# Reshaping a minibinder for a bacterial PPC domain

The binder covers a surface made mostly of β-strands, edged by a helix and loops, where hydrophobic side chains lie among charged ones. The target is a PPC domain-containing protein from the bacterial candidate phyla, and the 68-residue binder meets it mainly with its third and fourth helices.

Target: MKYKKVNAGYFIKLEKGEEIIQGLTQFCEDNNIRSGSISGVGGTDNVAIKYYDLEKGEYLPKRFSGQSYEIVSLNGNISLVEDKPFVHLHIMLGDSDYRTFGGHLGSAVVDITCEIAINMSDSVINRKFNNEFKVNFWDF

Starting binder: SLNRTPEELVEKLVDEYGMDKEKIKEVVSEYAKNEKQARLILYDMEYMMYENKLDYEKVIKLVEKLYN

This is the structural model for those sequences.
Amino acid sequence: MKYKKVNAGYFIKLEKGEEIIQGLTQFCEDNNIRSGSISGVGGTDNVAIKYYDLEKGEYLPKRFSGQSYEIVSLNGNISLVEDKPFVHLHIMLGDSDYRTFGGHLGSAVVDITCEIAINMSDSVINRKFNNEFKVNFWDF
Amino acid sequence: SLNRTPEELVEKLVDEYGMDKEKIKEVVSEYAKNEKQARLILYDMEYMMYENKLDYEKVIKLVEKLYN
Repeated sequence: MKYKKVNAGYFIKLEKGEEIIQGLTQFCEDNNIRSGSISGVGGTDNVAIKYYDLEKGEYLPKRFSGQSYEIVSLNGNISLVEDKPFVHLHIMLGDSDYRTFGGHLGSAVVDITCEIAINMSDSVINRKFNNEFKVNFWDF
Repeated sequence: SLNRTPEELVEKLVDEYGMDKEKIKEVVSEYAKNEKQARLILYDMEYMMYENKLDYEKVIKLVEKLYN
């Protein structure tokens, strides 16, 4: 990973073989990033996405590999869960037929590159576990 | 850059989330063909545990769906 600090946060270049969620989570820990927004574009050759099934009250995961996908959209935020940074991302992927699909990001291994901007906030945004939906919601 | 080893990730899952060490190793052994895949599976486990407060048996089932 390589990065440049800018006025409102960071521009980050993730390299081939790096994993987006783990890489960004570690970056937030190392740089004391407690809230912000994330945007990015790039490529991945191994990606896990999830869909929240309301009827089952659980995520339905799926992994896509065996080809390189365009990261058409990578969007989300940074907040705290029990004082630790939590990277919450959704992703849209494009295949070689220009079909698009996406969901809640579980993991993505970078192929070629992934270019990420983090916009930091000066406020702390906390999450608290919601027992009805079994996920951590923003606590405000 | 050098990331945590699979052994370090396993210890973190046991220590922080109370997961069964031998069950984690069994799943990693079944689905990982190399060290990179082992780390990826362990990253998926950690994120699932952290994101949703799932019990580890549910996490194991979700990981098996991802890699099956």

All structures and binding changes here come from a computer model, and none is measured. Each variant is compared with the template, the best design so far. Changed residues always belong to the binder, and the residues they contact belong to the target.

## 1. Suppose D44E is introduced: what happens to binding?

Asp44, in the third helix, hydrogen-bonds to the target's Ser107. Binding would likely improve. Glutamate keeps that bond, packs against Ser107 and adds a salt bridge to Arg63, probably through its longer reach. This variant becomes the template.

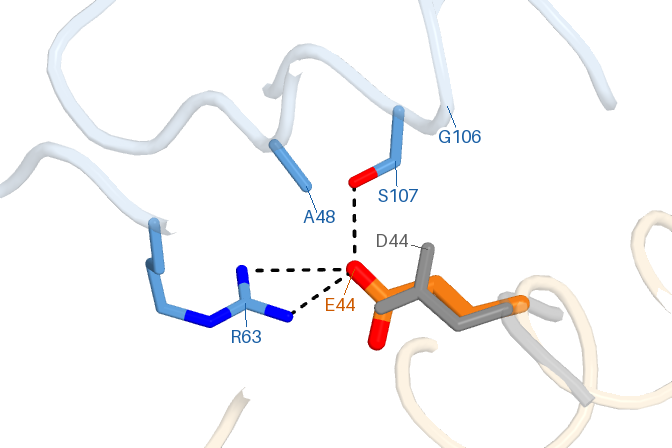
D44E beside target Arg63 and Ser107, with the old side chain gray, the new one orange and target residues blue. The close-ups each come from a single predicted structure, whose polar contacts are dashed; a bond that most other predictions lack is treated as absent in the text.

## 2. Do L40F and E51K make the binder stickier?

In the same helix, Leu40 rests on Val109, while Glu51 pairs with the target's Lys50, hydrogen-bonds to His104 and touches Phe86. No, it is predicted to be far less sticky. The model cannot place it reliably. Lysine facing lysine may repel, and phenylalanine may be too bulky.

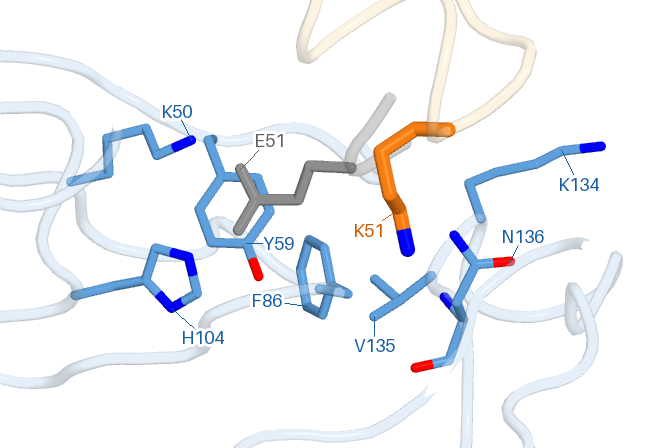
E51K, overlaid on the template's pose, near target Lys50 and His104.

## 3. Should I expect Y43A, E51D and K53R to boost binding?

Tyr43 touches Gln22, Glu51 pairs with the target's Lys50, and Lys53, in a loop, contacts Glu82 and Phe129. No, expect a decline. Alanine and aspartate keep their partners, but arginine loses the Glu82 salt bridge. That loss or the smaller side chains could be responsible.

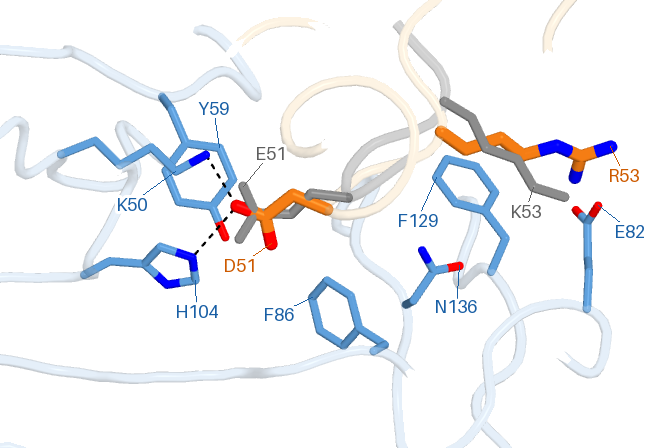
E51D and K53R near target Lys50, Glu82 and Phe129.

## 4. What would L40T and L66D do to binding?

Leu40 covers Val109, and Leu66, in the fourth helix, nestles against Ala48, Pro61, Lys62 and Arg63. It would probably weaken sharply. Threonine leaves Val109, and aspartate pairs with Arg63 but gives up Ala48 and Lys62. A salt bridge seems poor compensation for the lost hydrophobic packing.

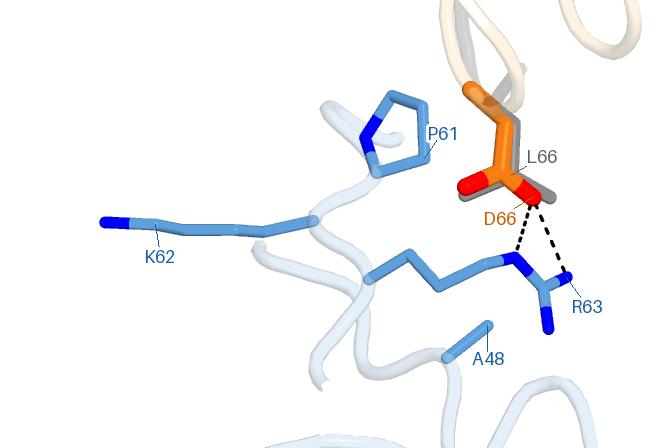
L66D among target Ala48, Pro61, Lys62 and Arg63.

## 5. Is the binder stickier with Y50R and K53I?

The binder's Tyr50 lies against Phe86 and bonds through its backbone to Asn136; Lys53 contacts Glu82 and Phe129. Yes, the model predicts it is stickier. Arginine keeps both contacts and hydrogen-bonds to the backbone of Val81, Lys84 and Pro85. Those bonds may explain the gain, since isoleucine finds no lasting partner here. Both changes join the template.

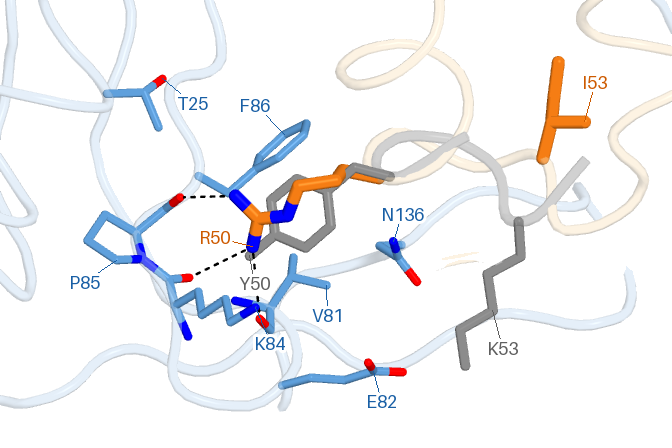
Y50R and K53I near target Val81, Glu82, Lys84, Pro85 and Phe86.

## 6. Is a boost likely from E11D, Y56H and L62Q?

Glu11 and Tyr56 have no regular target contact, and Leu62 leans on Pro61. Yes, a boost is likely. Glutamine stays on Pro61 and adds a hydrogen bond to Tyr59's backbone. This is a plausible cause, though the changes are not tested separately. All three are carried forward.

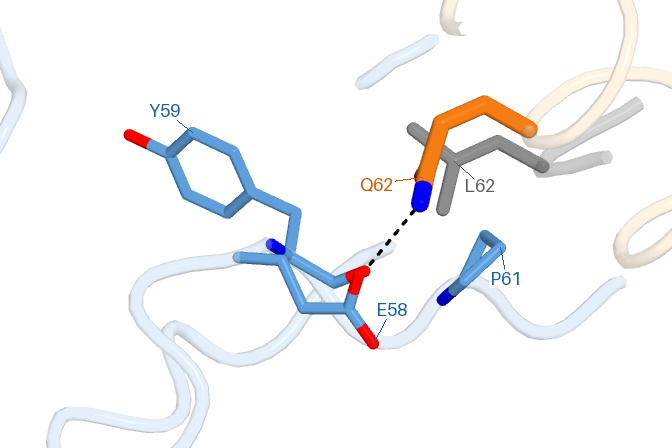
L62Q beside target Tyr59 and Pro61.

## 7. Suppose E44Q, I53K and L66D are introduced: what follows?

Glu44 holds Arg63 and Ser107, Ile53 now packs against Phe129, Val135 and Asn136, and Leu66 sits by Ala48 and Pro61. Binding would probably fall steeply. Glutamine loses the salt bridge, lysine keeps only Phe129, and aspartate again pairs with Arg63 while shedding packing. Any of these losses could contribute.

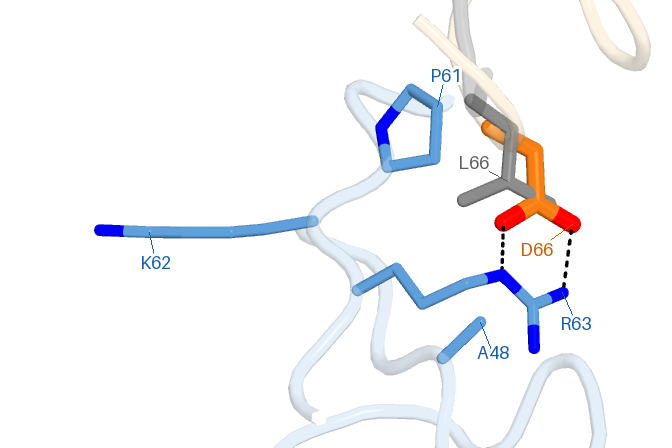
L66D near target Ala48, Pro61 and Arg63.

## 8. Do Y43L and I53Q make the binder stickier?

Tyr43 spans Glu19 and Gln22, and Ile53 touches Phe129, Val135 and Asn136. No, it is predicted to be less sticky. Leucine reaches only Gln22 and glutamine only Phe129, so reduced coverage is the likely cost.

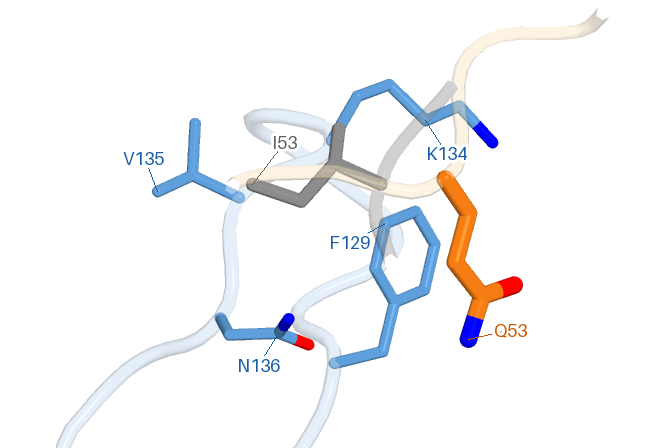
I53Q near target Phe129, Val135 and Asn136.

## 9. Should I expect K61R to boost binding?

The binder's Lys61, in the fourth helix, has no persistent target partner. No, expect a decline. Arginine has none either, so the contacts leave this result unexplained.

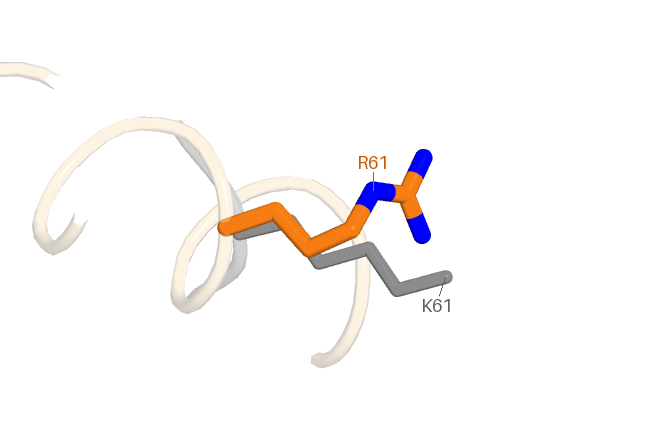
K61R, with no target residue close enough to show.

## 10. What would happen with Y43L and Y47Q?

Tyr43 covers Glu19 and Gln22. One turn along, Tyr47 packs against Ile21, Phe86 and Gly106 and hydrogen-bonds to Val87's backbone. Binding would probably weaken greatly. Leucine keeps only Gln22 and glutamine only Ile21. Removing both rings apparently leaves the middle of the interface underfilled.

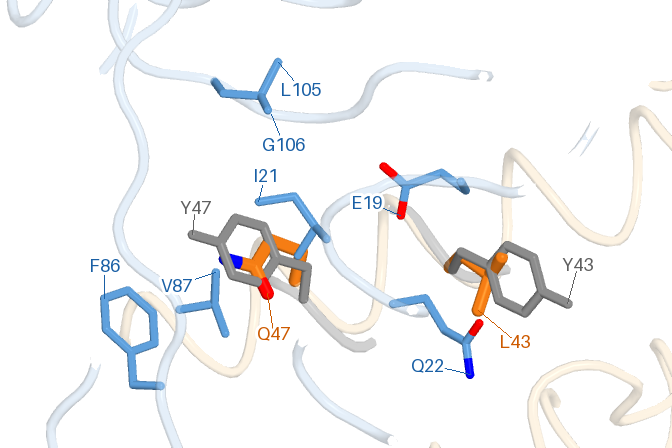
Y43L and Y47Q near target Glu19, Ile21, Gln22 and Phe86.

## 11. Is the binder stickier with N52S, I53R and Y67W?

Asn52 touches Glu82, Ile53 lies on the Phe129 patch, and Tyr67 packs against and hydrogen-bonds to Arg63. No, it is predicted to be about equally sticky. Serine only grazes the target, arginine trades Val135 and Asn136 for a Glu82 salt bridge, and tryptophan packs without the hydrogen bond. Gains and losses may cancel, and the template stays.

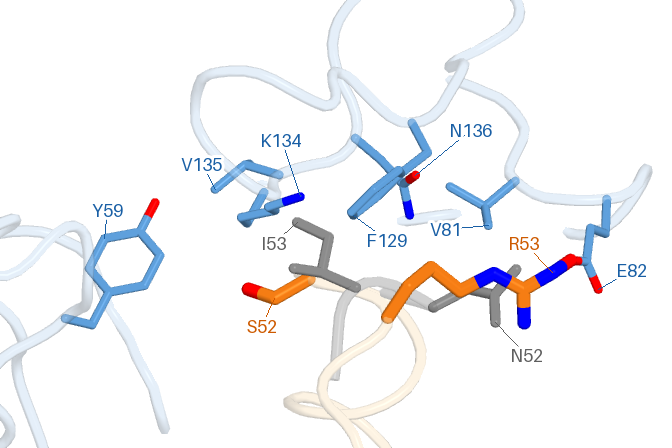
N52S and I53R near target Glu82, Phe129 and Asn136.

## 12. Is a boost likely from Q62Y, K65F and Y67H?

Gln62 contacts Tyr59 and Pro61, Lys65 touches Pro61 and pairs with Glu58, and Tyr67 holds Arg63. No, a decline is expected. Tyrosine adds packing on Tyr59, but phenylalanine cannot form the salt bridge, and histidine keeps only the hydrogen bond to Arg63. These losses may outweigh the gain.

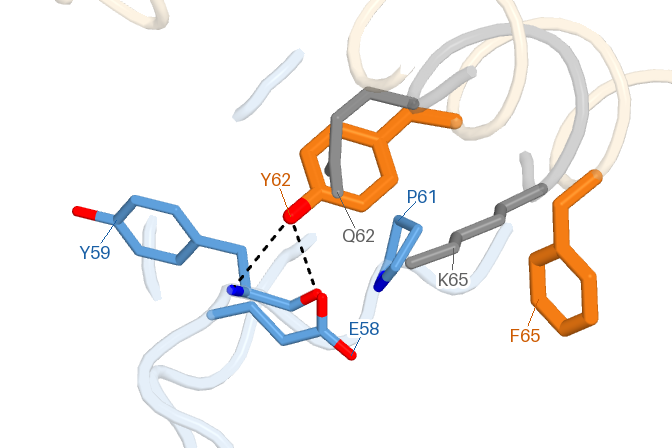
Q62Y and K65F beside target Glu58, Tyr59 and Pro61.

## 13. Suppose L40E is introduced alone: how does binding respond?

Leu40 rests on Val109. Binding would probably drop sharply. Glutamate hardly reaches the valine and brings a negative charge near the target's Glu19. This single change suggests that a small hydrophobic contact can matter greatly.

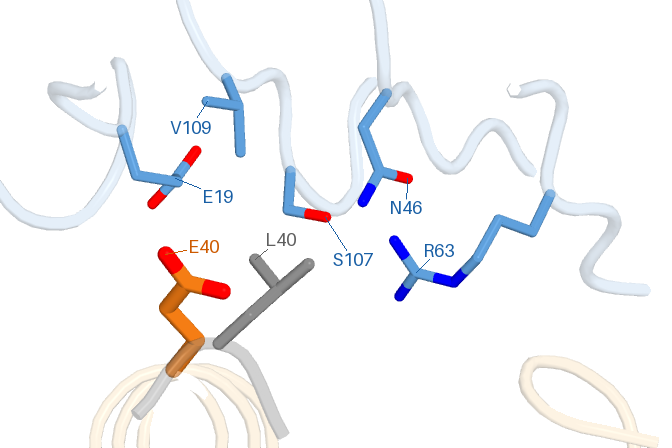
L40E near target Glu19 and Val109.

## 14. Do R4E and Y47Q make the binder stickier?

Arg4 has no stable target contact, while Tyr47 engages Ile21, Phe86, Val87 and Gly106. No, the prediction is less sticky. Glu4 also lacks a partner. Glutamine keeps Ile21 and, this time, the Val87 bond, but loses Phe86 and Gly106, suggesting that the ring's packing matters.

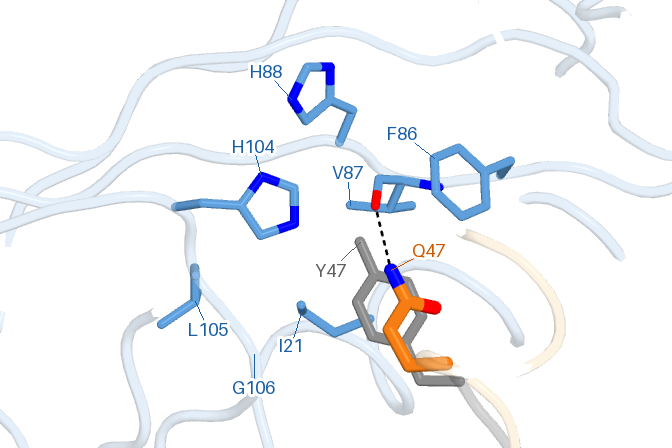
Y47Q among target Ile21, Phe86, Val87 and Gly106.

## 15. Should I expect L40T, E44D and L66F to boost binding?

Leu40 covers Val109, Glu44 holds Arg63 and Ser107, and Leu66 fits between Ala48 and Pro61. No, expect a steep decline. No dependable bound structure emerges, so the cause is uncertain, though the variant undoes the earlier gain from D44E and replaces both leucines.

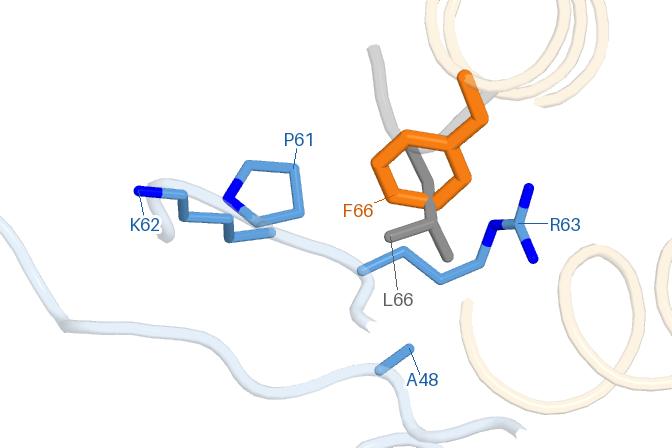
L66F near target Ala48, Pro61 and Arg63.

## 16. What would Y43T, Y47F and I53W do to binding?

Tyr43 spans Glu19 and Gln22, Tyr47 sits by Phe86 and bonds to Val87, and Ile53 lies on the Phe129 patch. It would probably weaken. Threonine loses Glu19, and phenylalanine keeps the packing but lacks the hydroxyl for Val87. Tryptophan exchanges Val135 for Val81 and Glu82, which apparently does not compensate.

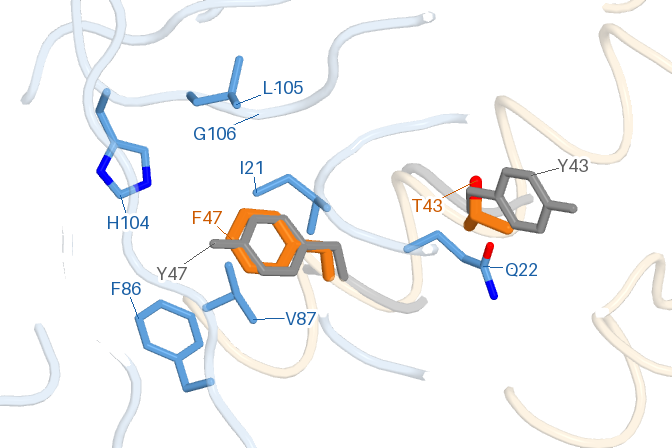
Y43T and Y47F near target Gln22, Phe86 and Val87.

## What does this target want from a binder?

The best design is variant 6, which carries E11D, D44E, Y50R, K53I, Y56H and L62Q and is predicted to bind far better than the starting binder.

Final binder: SLNRTPEELVDKLVDEYGMDKEKIKEVVSEYAKNEKQARLILYEMEYMMRENILDHEKVIKQVEKLYN

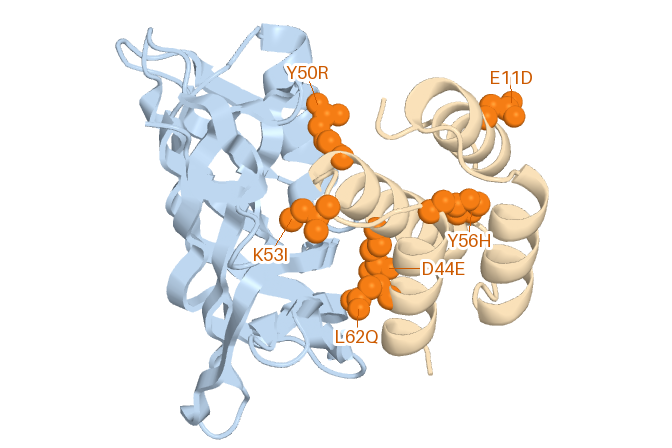
The final complex, with the target pale blue, the binder pale orange and changed side chains as orange spheres.

Along the binder's third helix, the predictions favor leucine at 40 against Val109, tyrosine at 43 over Glu19 and Gln22, and glutamate at 44 to reach Arg63. Position 47 suits tyrosine, which offers a ring to Phe86 and a hydroxyl to Val87. Arginine at 50 bonds to the target's backbone and, in the final model, pairs with Glu29, while glutamate at 51 meets the target's Lys50.

Loop position 53 appears more tolerant, with isoleucine retained. In the fourth helix, the favored design has glutamine at 62 for Tyr59's backbone, lysine at 65 for Glu58, leucine at 66 by Ala48, and tyrosine at 67 on Arg63.

The predictions argue against charge at 40, replacing either interface leucine, shrinking the tyrosines at 43 and 47, and placing a positive charge at 51. Only the first is tested alone, so the others are less certain.